User: My target is the catalytic domain of a resolvase/invertase-type recombinase protein from Streptomyces: MTNQELPLIYGYMRVPRSHTDEELLALERGLQRFAASEGYQYATTFQEFVPGCTGAFGALVAELTRVGGRHVVVPTIDHLALHPLLQVHMLAKLELDAGAEVFEVVES

The starting nanobody is: EVQLVESGGGVVQPGGSLRLSCAASGSFSSIKYMYWYRQAAGIERELIATIDNYGDPEYVDSVKGRFTISRDNSENTMYLQMNSLRAEDTGLYYCAAYDRHRHRIKFYWGQGTLVTVSS

Co-folded model of the target and the binder:
């Protein structure tokens, strides 16, 4: 039977400068489709436009903490970071600061 | 799900040595990386060493040359040999790992084992 209140999930993605508006929307729609297929209510997307920056990630952590959010979806884990040490640092920060776990649309 | 259990913490004098262990058990697909973190009073938990499933380690500068991480995949156990311990190494030491199952990435922590370096 249908649940009237689904848990929230937040999107995070890095966006290369070369992407068109349509490519950006397509990537975000992939996150939204994943959320729907897995039984989550999609909240919003945090987008990182500058390589190496984590400003949007910081905003994501702050929002999760503010609302008690526990779920994040990314296209792949590489959208957090390319280097494995930084990937694990960001995964750990999400868990420690917000109690949040991560899903990836495409398994890596 | 994964359970991580640390052991080997204790009280030791400066210059001493300790060996920490972290045993992984439970239901998991694959654990490719395992990590040691430590947390001193009033400080955020920090990564100090990592090891992959091939046994290739990496360390932060503050422990290089003094700490050695190793791994026994046949027993799903990771170790941290700590030599030349200093007062600033005092803290709670955590084992960590993450597991991937389908689309889910879950990060796991042990309970922590206390290391106290004092004269």
């Amino acid at each position: 039977m249908t649940n009237q209140e689904l848990p929230l999930i937040y999107g995070y993605m890095r966006v290369p400068r070369s992407h068109t508006d349509e490519e950006l929307l397509a990537l975000e729609r992939g996150l939204q489709r994943f959320a729907a297929s897995e039984g989550y209510q999609y909240a919003t997307t945090f987008q990182e436009f500058v390589p190496g920056c984590t400003g949007a990630f910081g905003a994501l952590v702050a929002e999760l903490t503010r609302v008690g959010g526990r779920h994040v979806v990314v296209p792949t884990i590489d959208h957090l970071a390319l280097h494995p040490l930084l990937q694990v640092h960001m995964l750990a920060k999400l868990e420690l600061d917000a109690g949040a776990e991560v899903f990836e649309v495409v398994e890596s | 799900e994964v359970q991580l259990v640390e052991s080997g913490g204790g009280v030791v004098q400066p210059g001493g040595s300790l060996r920490l262990s972290c045993a992984a058990s439970g239901s998991f697909s694959s654990i490719k990386y395992m990590y040691w973190y430590r947390q001193a009073a009033g400080i955020e938990r920090e990564l100090i060493a990592t090891i992959d499933n091939y046994g290739d380690p990496e360390y932060v500068d503050s422990v290089k040359g003094r700490f050695t991480i190793s791994r026994d995949n046949s027993e799903n156990t990771m170790y941290l040999q700590m030599n030349s311990l200093r007062a600033e190494d005092t803290g709670l030491y955590y084992c960590a790992a993450y597991d991937r199952h389908r689309h889910r990435i879950k990060f796991y922590w042990g309970q922590g084992t206390l290391v106290t370096v004092s004269s």

How does it sit on the target?

Advisor: The structures and binding effects here are all computed, not measured. Numbering is sequential along each chain.

In CDR3, binder H103 and I105 pair backbone to backbone with a target strand at E104 and V102. Binder R100 and R104 form salt bridges with target E104 and E101. Framework and CDR residues together cover a helical target surface that includes L85, V88, L91, A92 and L96.

User: If we make E58H/R100Y/I105Y/F107V, do we lose affinity?

Advisor: No, we are predicted to gain it, and this variant becomes the baseline. Binder H58 reaches beyond target L85 to H83 and P84. Binder Y100 trades the salt bridge for a hydrogen bond to target E104, Y105 keeps the strand pairing and lies against target I77 and L91, and V107 meets target E95 instead of V88 and A92. Broader packing may help, but no single mutation can be credited.

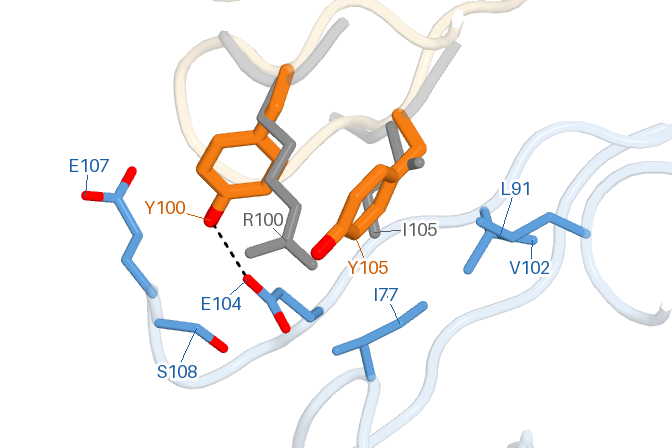
I105Y and R100Y near target I77, L91, E104 and E107, with old side chains gray, new ones orange and target residues blue. Only one of the repeated predictions is pictured each time, with dashes for its possible hydrogen bonds; the description keeps to bonds found in a majority of the models.

User: Does Y33H/R102Y/H103R/V107I favour or disfavour binding?

Advisor: It disfavours binding in the prediction. Binder H33 loses the tyrosine's hydrogen bond to target Q87, and R103 keeps the strand pairing but drops a side-chain bond to the target E104 backbone. Binder I107 shifts onto target L91 and A92, while Y102 stays peripheral. The cause is not isolated.

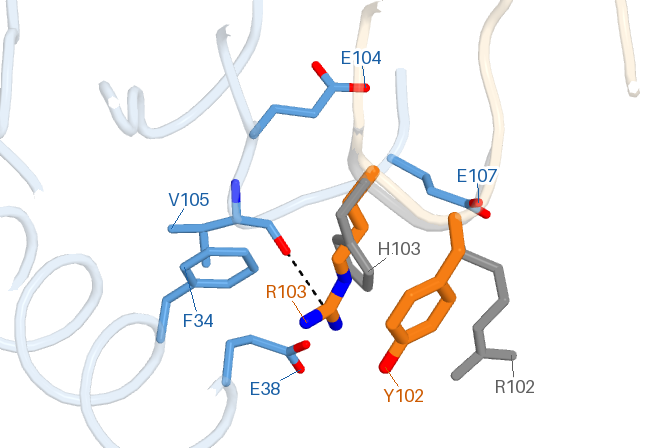
H103R and R102Y beside target F34, E104 and E107.

User: What consequence does Y33S/Y35P/R102T/R104G have for binding?

Advisor: Essentially none is predicted, so the baseline stays. The binder gives up its hydrogen bond to target Q87 and its salt bridge to target E101, while its P35 still rests on target V88. Those polar contacts appear dispensable, at least in this combination.

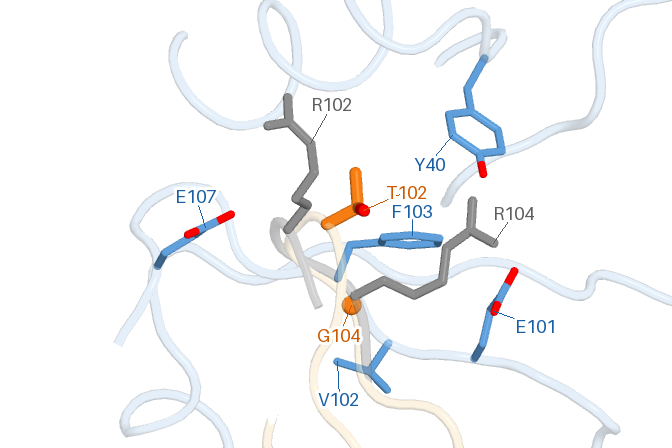
R104G and R102T beside target E101, F103 and E107.

User: How would H103R alone change the interaction?

Advisor: It likely wouldn't change it, as modelled, and is not kept. Arginine still lies against target F34 and E107 and pairs with the target E104 backbone, which does not require histidine's ring.

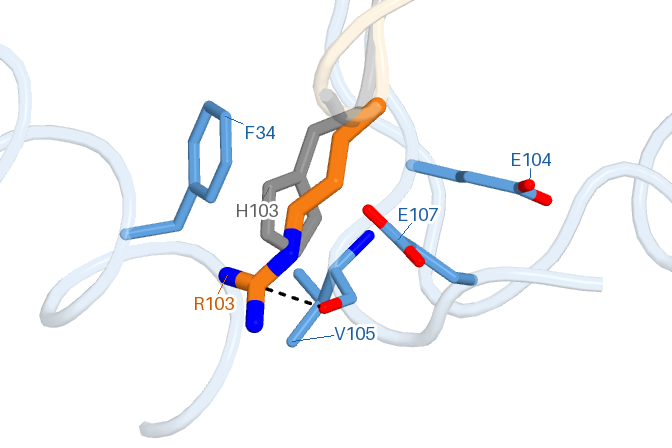
H103R with target F34, E104, V105 and E107.

User: Is the Y98T variant likely to gain or lose affinity?

Advisor: It is predicted to gain a great deal, and becomes the baseline. In CDR3, the tyrosine lay against target L91 and hydrogen-bonded to the backbone of target L91 and A92, whereas threonine only grazes L91. Binder V107 now reaches that leucine, and binder Y37 and Y100 gain hydrogen bonds to target H89 and E107. Removing the bulky ring may let its neighbours settle against the helix.

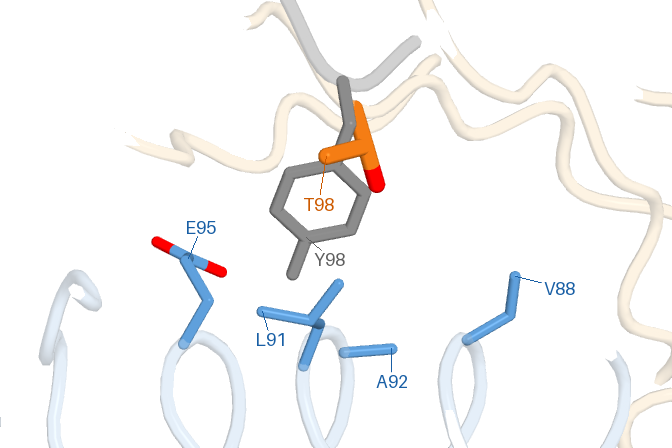
Y98T facing target V88, L91, A92 and E95.

User: With V107Y, does the binder become less sticky?

Advisor: Yes, far less sticky by the prediction. Tyrosine touches target L91, A92 and E95 just as valine does, but binder Y37, H58 and W109 lose contacts with target H89, H83 and A92. A large ring here may prop the binder away from the helix.

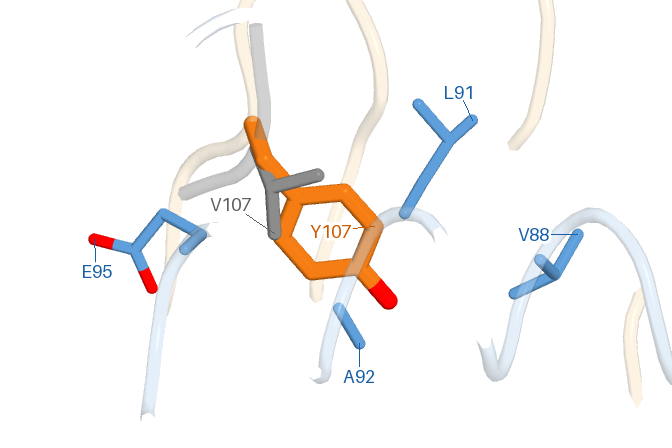
V107Y facing target L91, A92 and E95.

User: If we make K32G/Y33L/R104V/V107A, do we lose affinity?

Advisor: Yes, predicted affinity falls sharply. Binder A107 no longer reaches target L91 and A92, and the polar bonds to target Q87 and E101 disappear. Binder position 32 has no steady contact either way. Since those polar bonds were expendable earlier, lost hydrophobic packing is a plausible but unproven cause.

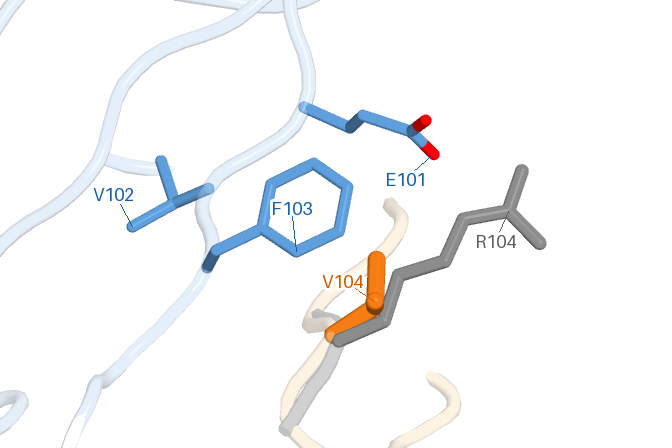
R104V beside target E101, V102 and F103.

User: Does R102K favour or disfavour binding?

Advisor: It is predicted to do neither, so the baseline stays. Both positive side chains merely brush target E107 from the CDR3 loop.

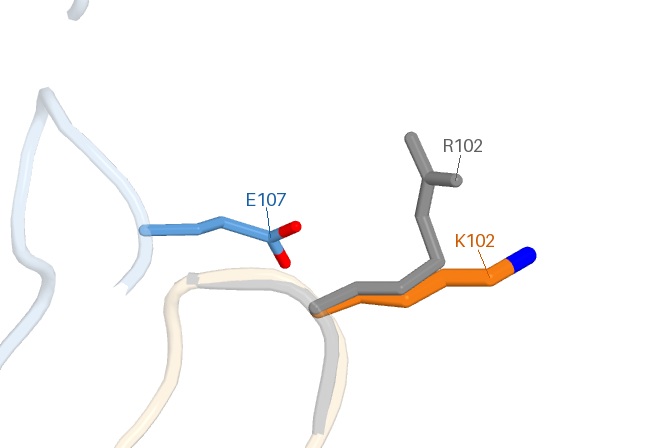
R102K near target E107.

User: What consequence does R102Y have?

Advisor: Computed binding is about unchanged, and the mutation is not kept. Tyrosine only skims target E38 and E107, suggesting that neither charge nor shape matters much here.

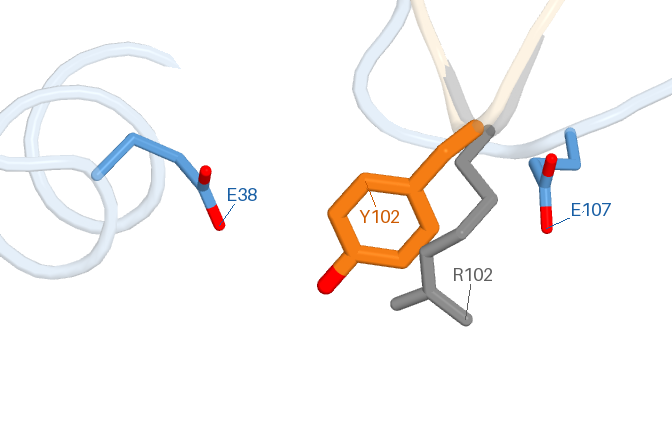
R102Y near target E38 and E107.

User: How would Y105W change the interaction?

Advisor: It is expected to weaken it. Tryptophan preserves the tyrosine's contacts and adds packing against target V102, but binder L47 and H58 lose touch with target V88 and H83. The larger ring may fit locally at the expense of the fit elsewhere.

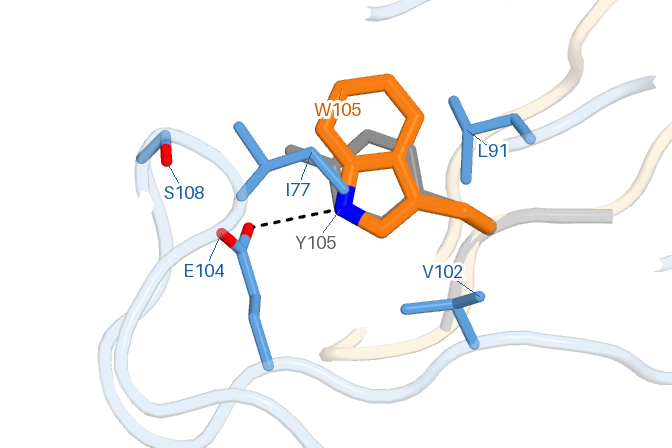
Y105W among target I77, L91, V102 and E104.

User: Is V107P likely to gain or lose affinity?

Advisor: It is predicted to lose affinity. Proline keeps contact with target E95 but leaves target L91 and A92, as alanine did. It also lacks a backbone NH, which could disturb the shape of CDR3.

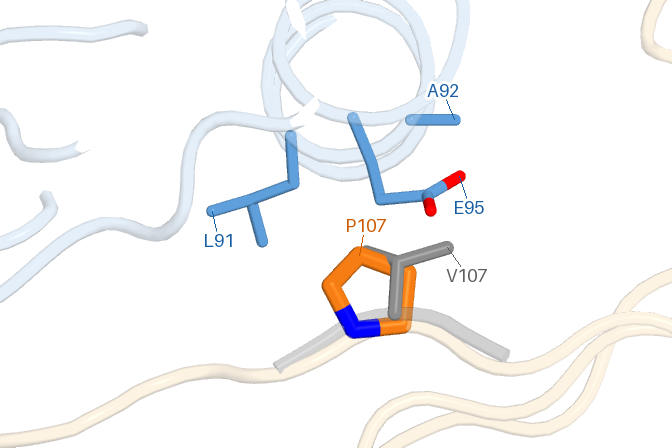
V107P facing target L91, A92 and E95.

User: With H103R on the baseline that now carries T98, does the binder become less sticky?

Advisor: No, it is modelled as about equally sticky, so histidine stays. Arginine keeps the strand pairing and adds a salt bridge to target E38, while hydrogen bonds to target E107 are lost. These changes may offset each other.

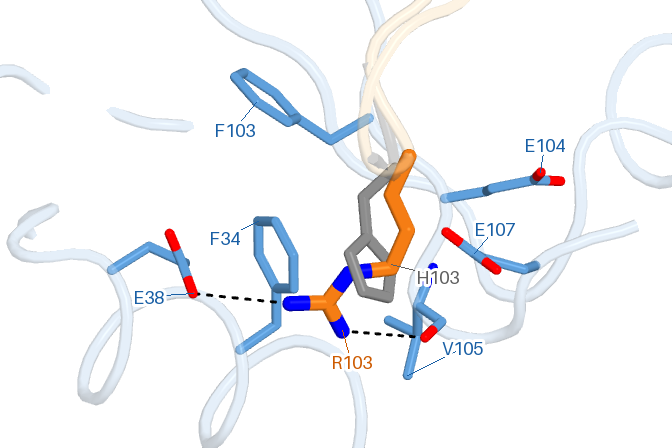
H103R with target F34, E38, E104 and E107.

User: If we make Y33V/Y100N/Y105F/V107G, do we lose affinity?

Advisor: Yes, predicted affinity drops steeply. No reliable bound arrangement emerges, so new contacts cannot explain it. In the baseline, binder Y100 and Y105 hydrogen-bond to target E104 and binder V107 covers the helix, so the variant may undermine both surfaces at once.

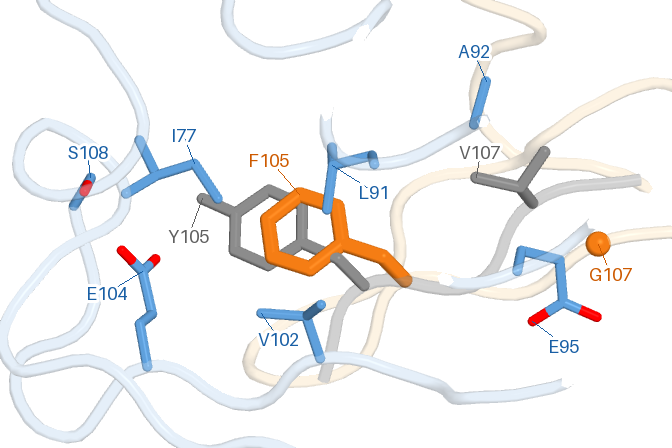
Y105F and V107G with target I77, L91, A92 and E95.

User: Does Y33T/H58T/H103I/Y105L favour or disfavour binding?

Advisor: It strongly disfavours predicted binding, and the binder's placement is too uncertain to read contacts. The replaced rings lay against target V88, L85, F34 and I77, respectively, so packing may suffer across the site.

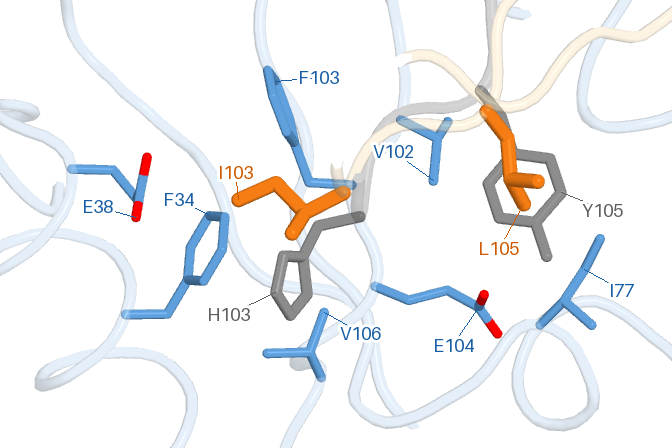
H103I and Y105L with target F34, I77, V102 and E104.

User: What consequence does Y33P have?

Advisor: Predicted binding stays about the same, as does the baseline. Proline in CDR1 still touches target V88 but cannot hydrogen-bond to target Q87, further evidence that this bond contributes little.

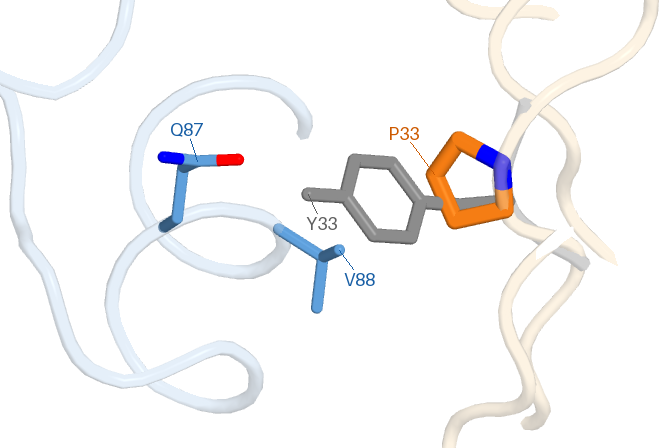
Y33P beside target Q87 and V88.

User: How would Y33V/Y59R/R102G/Y105F change the interaction?

Advisor: It would weaken it, as modelled. Binder F105 retains the hydrophobic packing and strand pairing but lacks the hydroxyl for bonding to target E104. Binder V33 loses the bond to target Q87, and binder positions 59 and 102 remain marginal. The missing hydroxyl or a loop loosened by glycine could be responsible.

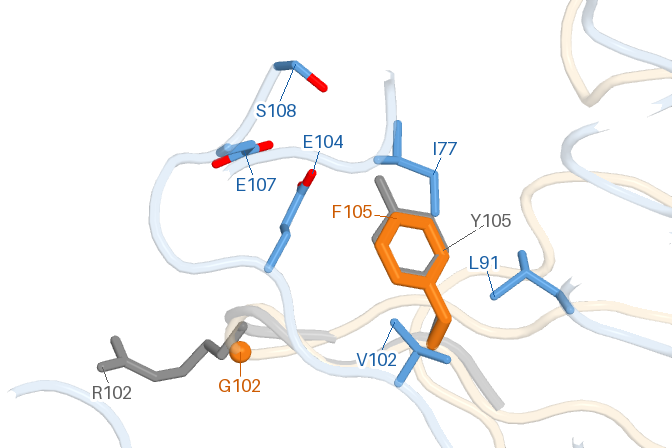
Y105F and R102G with target I77, L91, E104 and E107.

User: Is Y33T/D52N/H103R/R104I likely to gain or lose affinity?

Advisor: A large loss is predicted. Binder R103 does not reach target F34 here, I104 cannot form the salt bridge to target E101, and T33 loses the bond to target Q87. Binder position 52 makes no stable contact before or after. H103R and the loss of those polar bonds were tolerated separately, so the contacts do not clearly explain so large a drop.

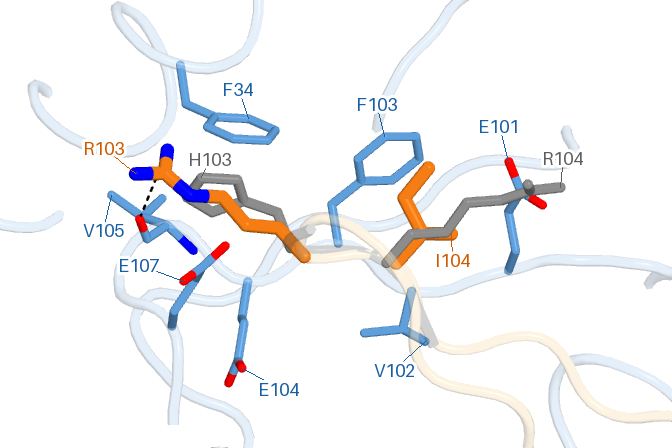
H103R and R104I with target F34, E101, F103 and E104.

User: With Y33R/Y59L/Y100R/Y105K, does the binder become less sticky?

Advisor: Yes, much less sticky in the prediction, with no dependable pose to inspect. Lysine would put a charge where binder Y105 meets the hydrophobic target I77 and L91. That is probably costly, though the other mutations may contribute.

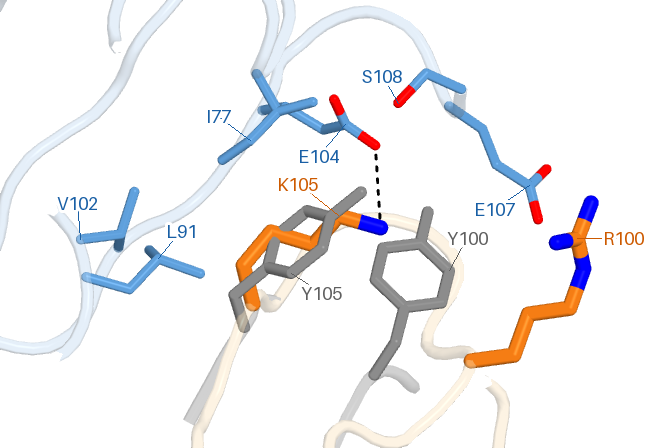
Y105K and Y100R with target I77, L91, E104 and E107.

User: If we make Y33V/H103Y/Y105G/V107Y, do we lose affinity?

Advisor: Yes, computed affinity falls greatly, and the complex cannot be modelled with confidence. V107Y was already very damaging alone, and glycine removes the binder side chain that covered target I77 and L91, which plausibly adds to the harm.

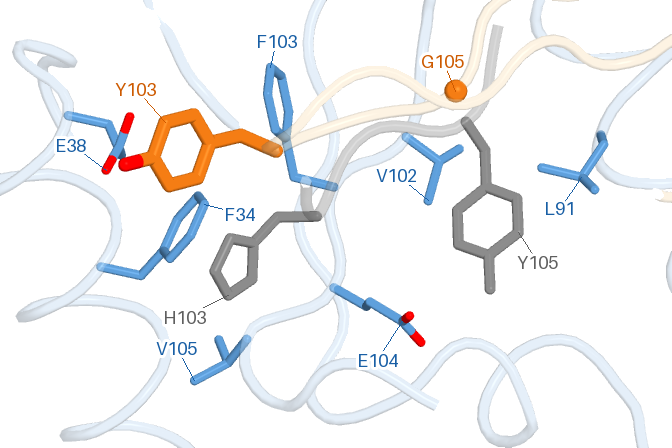
H103Y and Y105G laid onto the earlier design's pose, near target F34, L91, V102 and E104.

User: Which design is best overall?

Advisor: The one carrying E58H/Y98T/R100Y/I105Y/F107V, which has a confidently modelled interface and is predicted to bind far better than the start: EVQLVESGGGVVQPGGSLRLSCAASGSFSSIKYMYWYRQAAGIERELIATIDNYGDPHYVDSVKGRFTISRDNSENTMYLQMNSLRAEDTGLYYCAATDYHRHRYKVYWGQGTLVTVSS

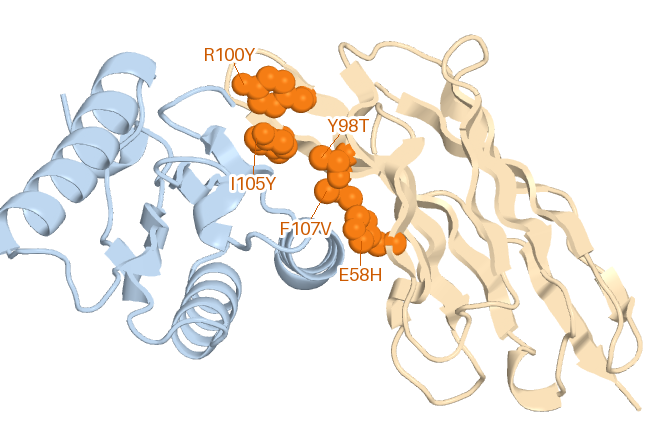
The whole final complex, with the target pale blue, the binder pale orange and side chains that differ from the start as orange spheres.

User: What does this target want from a binder?

Advisor: The predictions favour a CDR3 that pairs with the target strand at V102 and E104 while fitting closely against the neighbouring helix. On the binder, they favour tyrosine at 105, with a ring for target I77 and L91 and a hydroxyl for target E104. They also favour compact side chains facing the helix: threonine over tyrosine at 98, and valine at 107.

Binder Y100 bonds to target E104 and E107, and binder H58 covers target H83 to L85, though neither is assessed alone. The framework's Y37, R45, L47 and W109 complete the contact with the helical surface. Binder positions 33 and 102 tolerate change, and 103 accepts histidine or arginine.

The predictions argue against tyrosine or proline at binder position 107 and tryptophan at 105. Combined mutations also suggest avoiding very small residues at 107 and non-aromatic ones at 105. Overall, they favour side chains sized to fit over extra polar contacts at the rim.